# A minibinder against an acyl carrier protein

The target is an acyl carrier protein from Pseudomonadota.

Target sequence: MSPVSQILSDSLATILENVSTETPIEFNSDTNILDFVDSFAIVDLLLETEGRLETEFGRYVPLADDTIFDAEKSPLRKWSTWISYVESRLAE

Starting binder, the first reference: SPEAEELGREYVRLYKGNLKEFKEALEELMRRFLEAEGEDPDLSDNEVAERMRSGPGPARAFMEAFDSLDAEAFAKATENFAEWIEENQ

The two are predicted to dock like this:
């Protein structure tokens, strides 16, 4: 598992502990994160992820933009696109 | 009010680019909501959000606009909620 994939998994797991501990999440490349988090949790997820990325890579990479908060285009709609989005922001 | 209108624009600007400042502004708005409702100021952000989702109309509309991921609706809902808070302080 890449460092980015691990960071994203850990960040989501942290956020989901605050939402529910009862429902196991079936986690694969097609998982829609928006099924499990509301907008408050999305903000917390992004902040958690940004902090972990900064620790790992030594620089701050902002993750928020118009695409995150577009209900039809958000990379959060699919786990694999979320990973790709973050990787692309790191490459900038 | 001019202050509430500007807050709505500021929230959309921060939400898209400075999540730390947005979260701080959001937490301040939530604190003011709790004060207007006479509620415990020590509630967690998640507990406050649940109260807003089941609370007065402007608070519910704010949460609905936030959840819709629609920037224009969010700016307007933020303005309306801030005005409600001012009137109930």
């Amino acid at each position: 598992m890449s460092p980015v994939s691990q960071i994203l998994s850990d960040s989501l797991a942290t956020i989901l502990e605050n939402v529910s501990t009862e429902t196991p999440i079936e986690f694969n490349s097609d998982t829609n994160i928006l099924d499990f988090v509301d907008s408050f949790a999305i903000v917390d997820l992004l902040l958690e992820t940004e902090g972990r990325l900064e620790t790992e890579f030594g620089r701050y990479v902002p993750l928020a933009d118009d695409t995150i908060f577009d209900a039809e285009k958000s990379p959060l709609r699919k786990w694999s696109t979320w990973i790709s989005y973050v990787e692309s922001r790191l490459a900038e | 009010s001019p202050e509430a209108e500007e807050l709505g624009r500021e929230y959309v600007r921060l939400y898209k680019g400075n999540l730390k400042e947005f979260k701080e502004a959001l937490e301040e708005l939530m604190r003011r909501f709790l004060e207007a409702e006479g509620e415990d100021p020590d509630l967690s952000d998640n507990e406050v959000a649940e109260r807003m989702r089941s609370g007065p109309g402007p608070a519910r509309a704010f949460m609905e606009a936030f959840d819709s991921l629609d920037a224009e609706a969010f700016a307007k809902a933020t303005e309306n909620f801030a005005e409600w808070i001012e009137e109930n302080q």

Every structure and every effect on binding reported here is computed by a structure prediction model, not measured.

## Helix 2 and helix 4 near Ser39 and Val43

Trial 1 makes one edit, E28D, on binder helix 2. Glu28 has no steady contact with the target. For the E28D variant, the predicted strength of binding persists, and the reference stays as it is. Asp28 has no steady contact either. Both side chains are acidic and neither meets the target, which probably explains the small effect.

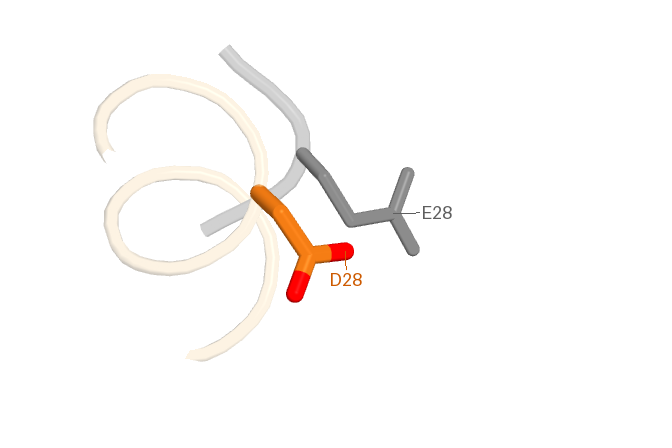
Close-up of E28D, with the old side chain in gray and the new one in orange; no target residue (blue) is close enough to be drawn. Only one of the repeated predictions is pictured each time, with dashes for its possible hydrogen bonds; the text follows the consensus of the predictions, so the two can differ.

Trial 2 makes the edit D67Q on binder helix 4, where Asp67 hydrogen-bonds to the target's Ser39, including its backbone. The predicted binding outcome for D67Q, with the reference as the point of comparison, is a wash, and the edit is not kept. Gln67 still bonds to the Ser39 backbone and now rests against the target's Asp38. Glutamine is polar like aspartate, which likely lets it stand in here.

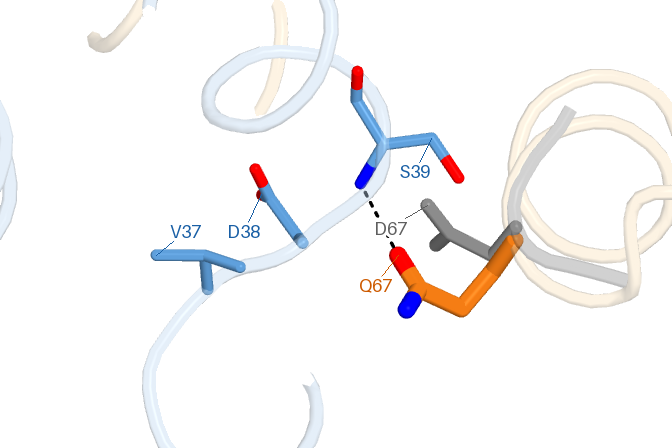
Close-up of D67Q with the target's Val37, Asp38 and Ser39.

Trial 3 combines F22Q on binder helix 2 with D45Y on helix 3. Phe22 lies against the target's Val43, while Asp45 has no steady contact. Once F22Q and D45Y are introduced, the binder becomes a far weaker one by prediction, and neither edit is kept. The variant's pose is too uncertain for its contacts to be read. Polar glutamine is probably a poor partner for nonpolar Val43, but the trial does not separate the two edits.

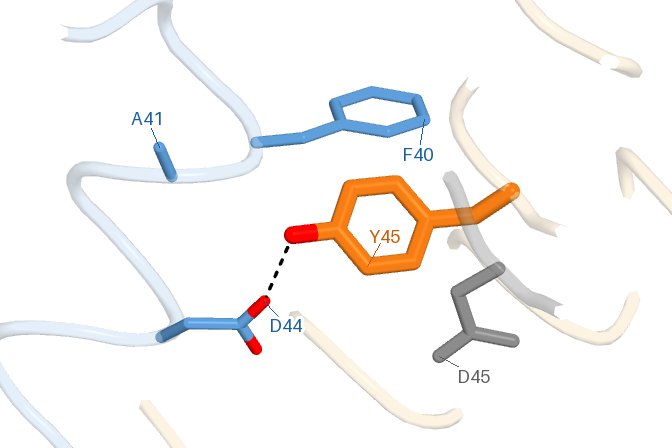
Close-up of D45Y with the target's Phe40, Ala41 and Asp44.

## Lys23, the Phe40 contacts and the helix 1 edge

Trial 4 pairs K23I on binder helix 2 with L69M in the loop after helix 4. Lys23 forms a salt bridge with the target's Asp44 and lies along Leu47; Leu69 touches the target's Phe69 and Ala71. For the K23I and L69M variant, the predicted strength of binding shrinks, and the reference is unchanged. No reliable contacts can be given for the new side chains. Isoleucine has no charge to offer Asp44, a likely part of the loss, though L69M may also contribute.

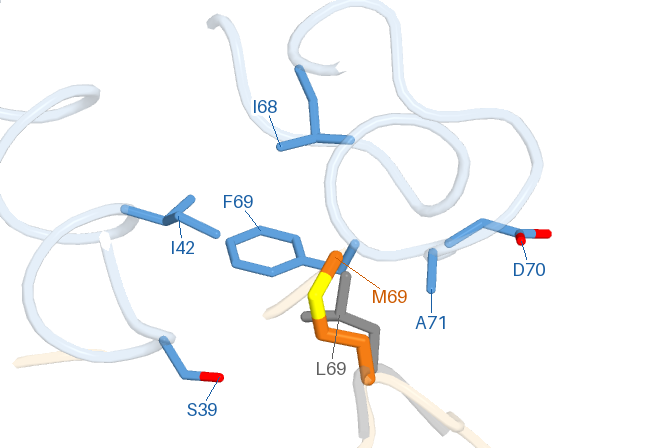
Close-up of L69M with the target's Ser39, Ile42, Ile68, Phe69, Asp70 and Ala71.

Trial 5 joins G17T at the end of binder helix 1 with A49I on helix 3. Gly17 only grazes the target's Ala64, and Ala49 sits against Phe40. The predicted binding outcome for G17T and A49I, with the reference as the point of comparison, is a gain, so both edits carry forward. Thr17 has no steady contact, while Ile49 keeps the one with Phe40. The larger nonpolar side chain at position 49 may cover more of that ring, but the share of each edit is unknown.

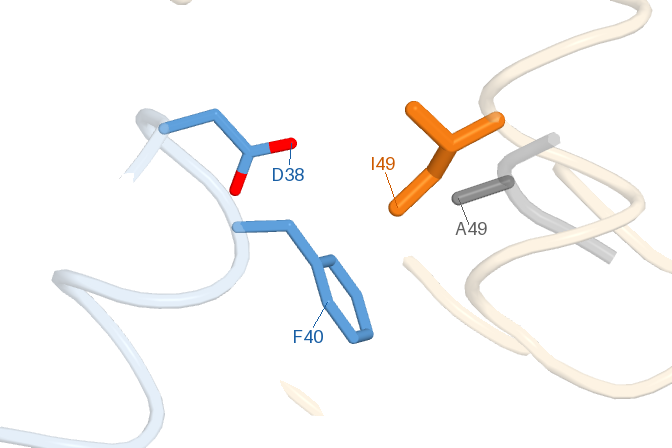
Close-up of A49I with the target's Asp38 and Phe40.

Trial 6 makes L26Y on binder helix 2 and D67E on helix 4. Leu26 rests on the target's Phe40, and Asp67 hydrogen-bonds to Ser39. Once L26Y and D67E are introduced, the binder becomes neither tighter nor weaker by prediction, and the reference remains. Tyr26 stays on Phe40, Glu67 merely brushes Ser39, and the binder's Phe66 loses Val43. Aromatic tyrosine can still meet the Phe40 ring, which may help to offset the weaker contacts elsewhere.

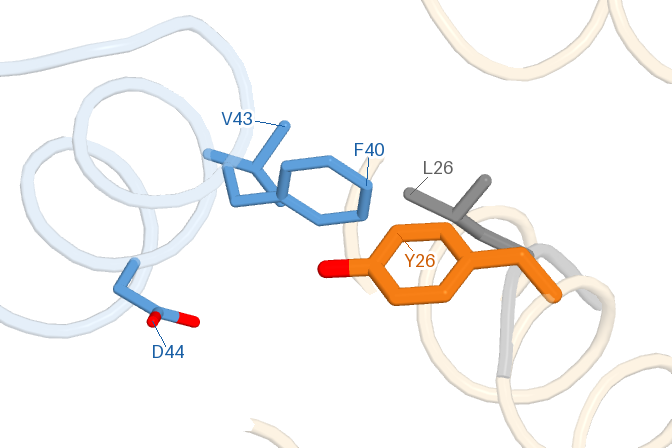
Close-up of L26Y with the target's Phe40, Val43 and Asp44.

Trial 7 makes Y15A on binder helix 1, L26Y on helix 2 and D45E on helix 3. In the reference, Tyr15 touches the target's Ala64 and Asp65, while Leu26 and Asp45 both lie against Phe40. For the Y15A, L26Y and D45E variant, the predicted strength of binding grows, and all three edits carry forward. Ala15 only skims Ala64 and Phe69, Tyr26 reaches Phe40 and Val43, and Glu45 sits near the like-charged Asp44. Elsewhere, the binder's Leu19 gains Phe69, but Lys16 loses its salt bridge with Asp66 and Phe66 loses Val43. These mixed changes do not show which edit helps.

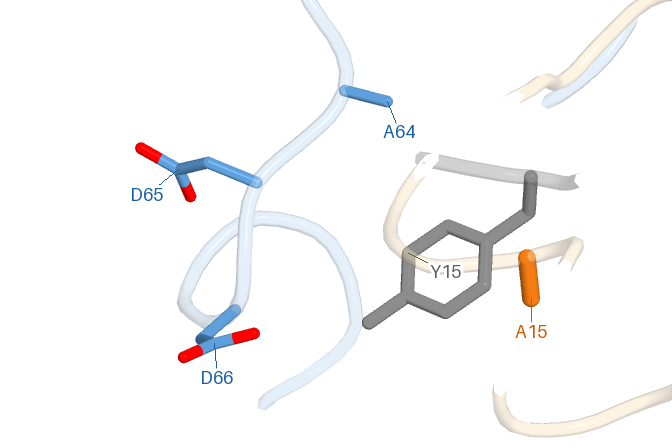
Close-up of Y15A with the target's Ala64, Asp65 and Asp66.

## Charged positions facing Asp38 and Asp44

Trial 8 combines K23N and Y26I on binder helix 2 with E45W on helix 3. Lys23 bridges to the target's Asp44 and touches Val43 and Leu47; Tyr26 covers Phe40 and Val43; Glu45 lies near Asp44. The predicted binding outcome for K23N, Y26I and E45W, with the reference as the point of comparison, is a large loss, and none is kept. Asn23 holds Val43 and Leu47 without the salt bridge, Ile26 keeps only Phe40, and Trp45 finds no steady contact. The missing positive charge beside Asp44 is a plausible contributor.

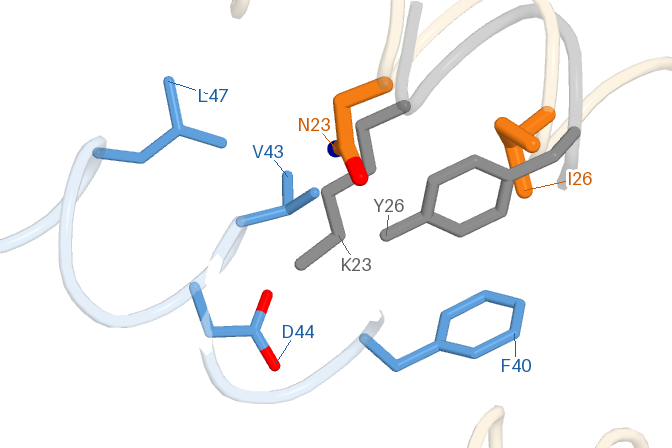
Close-up of K23N and Y26I with the target's Phe40, Val43, Asp44 and Leu47.

Trial 9 makes K23E on binder helix 2 and R53Y on helix 3. Both old side chains form salt bridges, Lys23 with the target's Asp44 and Arg53 with Asp38. Once K23E and R53Y are introduced, the binder becomes a far weaker one by prediction, and the reference stands. The new contacts cannot be placed reliably. Glutamate would set a negative charge against Asp44, a likely source of repulsion, though R53Y is not tested separately.

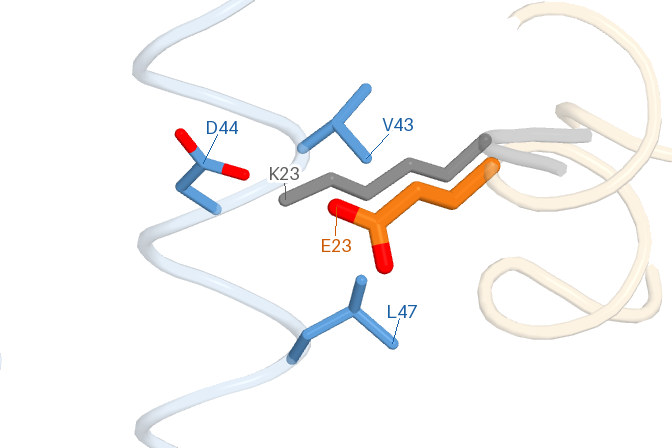
Close-up of K23E with the target's Val43, Asp44 and Leu47.

Trial 10 makes E45L and R53F, both on binder helix 3. Glu45 lies near the like-charged Asp44 of the target, and Arg53 forms the salt bridge with Asp38. For the E45L and R53F variant, the predicted strength of binding persists, and neither edit is kept. Leu45 settles on Phe40, while Phe53 has no steady contact. The nonpolar contact gained at position 45 may compensate for the lost salt bridge.

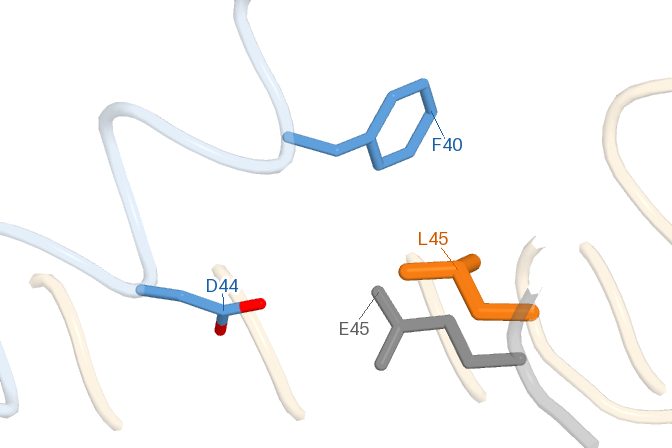
Close-up of E45L with the target's Phe40 and Asp44.

## Around Leu46, Leu47 and Phe40

Trial 11 makes the single edit L19A on binder helix 2. Leu19 touches the target's Leu46, Leu47, Ala64 and Phe69. The predicted binding outcome for L19A, with the reference as the point of comparison, is a large gain, and the edit carries forward. Ala19 keeps only Leu46 and Leu47, but the binder's Phe66 now reaches Phe69, and the backbone of Leu69 hydrogen-bonds with that of Ala71. The smaller side chain may leave room for a better fit nearby.

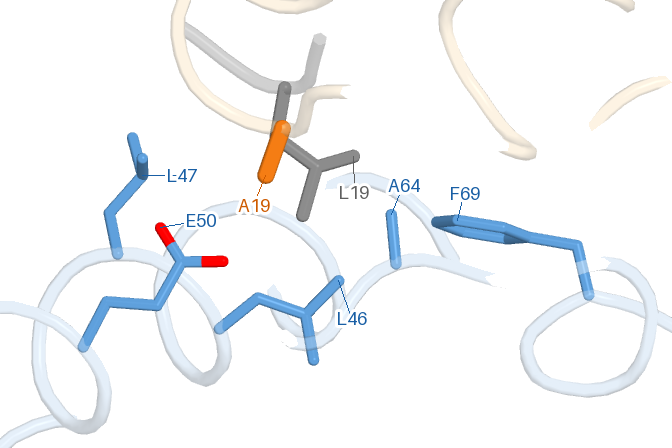
Close-up of L19A with the target's Leu46, Leu47, Glu50, Ala64 and Phe69.

Trial 12 makes the single edit I49K on binder helix 3, where Ile49 lies against the target's Phe40. Once I49K is introduced, the binder becomes a weaker one by prediction, and Ile49 is retained. Lys49 still touches Phe40, but Phe66 loses Phe69, and Leu69 loses both Asp70 and the backbone bond with Ala71. A charged side chain is probably less at ease than isoleucine against a nonpolar ring.

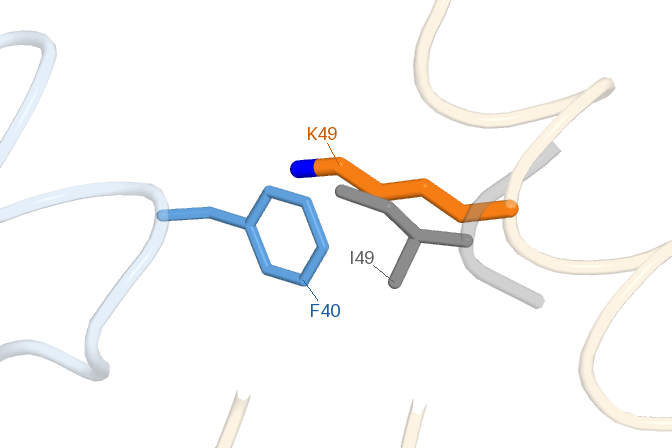
Close-up of I49K with the target's Phe40.

Trial 13 makes N18H in the loop before binder helix 2, K20R on that helix and R53G on helix 3. Asn18 grazes the target's Tyr60 and Ala64, Lys20 grazes Leu47, and Arg53 bridges to Asp38. For the N18H, K20R and R53G variant, the predicted strength of binding shrinks greatly, and the reference is unchanged. His18 also brushes Pro62 and Arg20 lies more firmly on Leu47, but Gly53 has no steady contact and the Leu69–Ala71 backbone bond disappears. Losing the charge that faces Asp38 may contribute, though no edit is isolated.

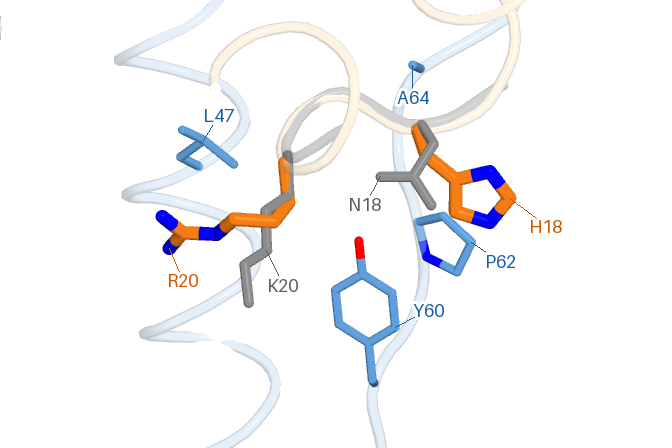
Close-up of N18H and K20R with the target's Leu47, Tyr60, Pro62 and Ala64.

## Phe22, helix 4 and the neighboring loop

Trial 14 makes F22V on binder helix 2 and D67L on helix 4. Phe22 rests on the target's Val43; Asp67 hydrogen-bonds to Ser39, despite lying near the like-charged Asp38. The predicted binding outcome for F22V and D67L, with the reference as the point of comparison, is a large loss, and neither edit is kept. The variant's own contacts are not reliably modelled. Leucine's side chain cannot hydrogen-bond to Ser39, and valine is smaller than phenylalanine; either change could matter.

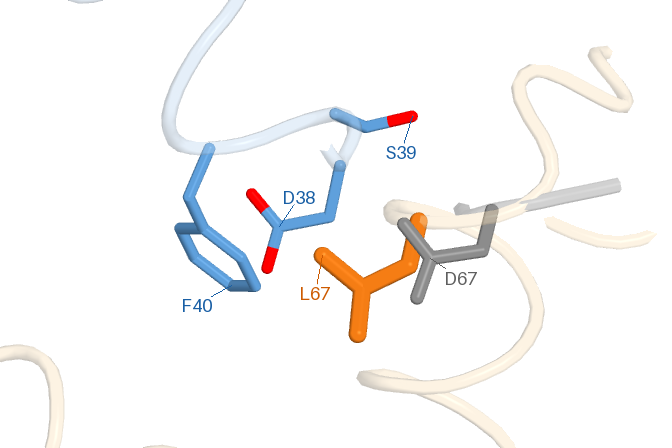
Close-up of D67L, laid onto the earlier design's pose, with the target's Asp38, Ser39 and Phe40.

Trial 15 makes E45Y on binder helix 3 with F66S and D67E on helix 4. Glu45 lies near the target's Asp44. Phe66 covers Ser39, Phe40 and Phe69 and bonds to Ser39 through its own backbone, while Asp67 also bonds to Ser39. Once E45Y, F66S and D67E are introduced, the binder becomes a far weaker one by prediction, and the reference stays. The pose is again too uncertain to interpret. Small, polar serine probably cannot replace phenylalanine's broad nonpolar surface, but the edits are not separated.

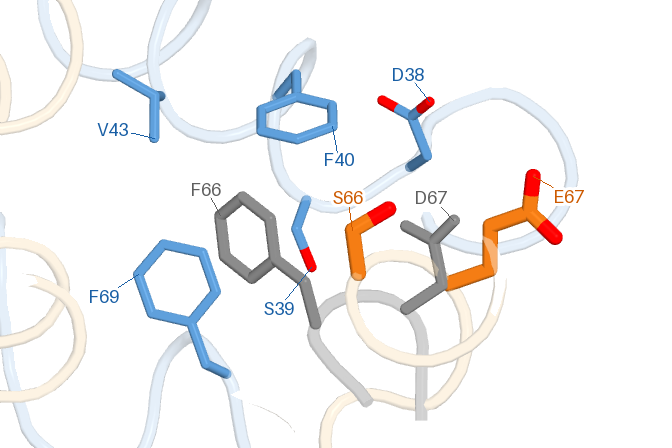
Close-up of F66S and D67E with the target's Asp38, Ser39, Phe40, Val43 and Phe69.

Trial 16 makes the single edit Y26L on binder helix 2, where Tyr26 touches the target's Phe40 and Val43. For the Y26L variant, the predicted strength of binding grows, and the edit carries forward, restoring the starting residue. Leu26 keeps Phe40 but not Val43. Around it, the binder's Phe22 gains Phe69, Met52 gains Phe40 and Leu69 gains Leu34. The smaller, wholly nonpolar leucine may let these neighbors settle closer.

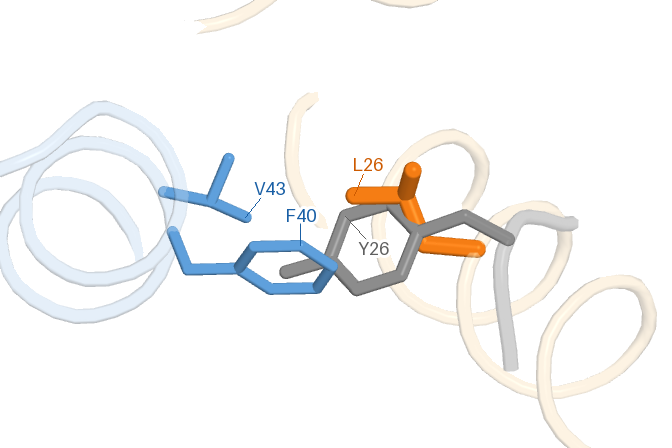
Close-up of Y26L with the target's Phe40 and Val43.

Trial 17 makes A19P on binder helix 2 and L69F in the loop after helix 4. Ala19 touches the target's Leu46 and Leu47; Leu69 meets Leu34, Phe69, Asp70 and Ala71 and shares a backbone bond with Ala71. The predicted binding outcome for A19P and L69F, with the reference as the point of comparison, is a loss, and neither edit is kept. Pro19 adds Ala64 and Phe69 of the binder adds Ile42, while the binder's Phe22 loses the target's Phe69. The contacts do not clearly explain the result.

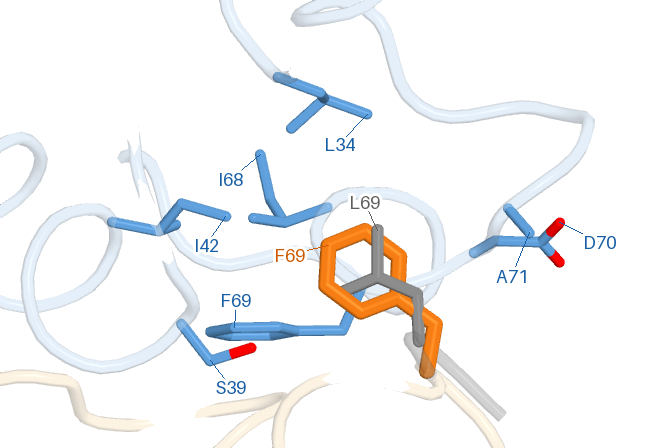
Close-up of L69F with the target's Leu34, Ser39, Ile42, Ile68, Phe69, Asp70 and Ala71.

The best design by prediction is therefore the one from trial 16. It differs from the start by Y15A, G17T, L19A, D45E and A49I, and its predicted binding is far stronger.

Final design: SPEAEELGREYVRLAKTNAKEFKEALEELMRRFLEAEGEDPDLSENEVIERMRSGPGPARAFMEAFDSLDAEAFAKATENFAEWIEENQ

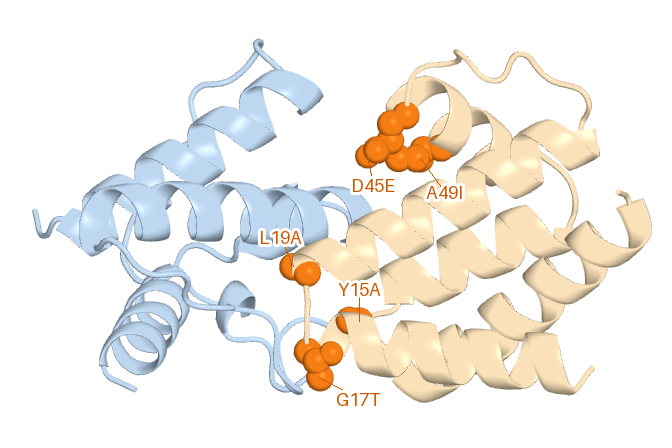
The whole final complex, with the target in pale blue, the binder in pale orange and the side chains that differ from the start as orange spheres.

## What this target wants from a binder

The predictions favor a nonpolar surface around the target's Phe40, built from binder Leu26, Met30, Ile49, Met52, Met63 and Phe66. The clearest evidence is at two positions: isoleucine is preferred to lysine at 49, and leucine to tyrosine at 26 in the later background. Phe22 belongs beside Val43 and Phe69, and both smaller or polar replacements accompany large predicted losses, always alongside other edits.

Size matters as well as polarity. Alanine at position 19, against Leu46 and Leu47, is strongly favored over leucine, so filling every gap is not a safe rule. Leu69 suits the stretch from Phe69 to Ala71, although its two replacements are never tested alone.

The target's acidic residues favor positive partners. Lys23 faces Asp44, and every replacement tried there accompanies a predicted loss. Arg53 faces Asp38, but its value is less certain, since R53F with E45L costs nothing. Position 67 favors a polar side chain that can bond to Ser39: glutamine is tolerated, while leucine appears only in a much weaker pair. Position 45 remains unresolved.

What the predictions advise against is a charge placed on Phe40, a negative charge facing Asp44, and bulk at position 19.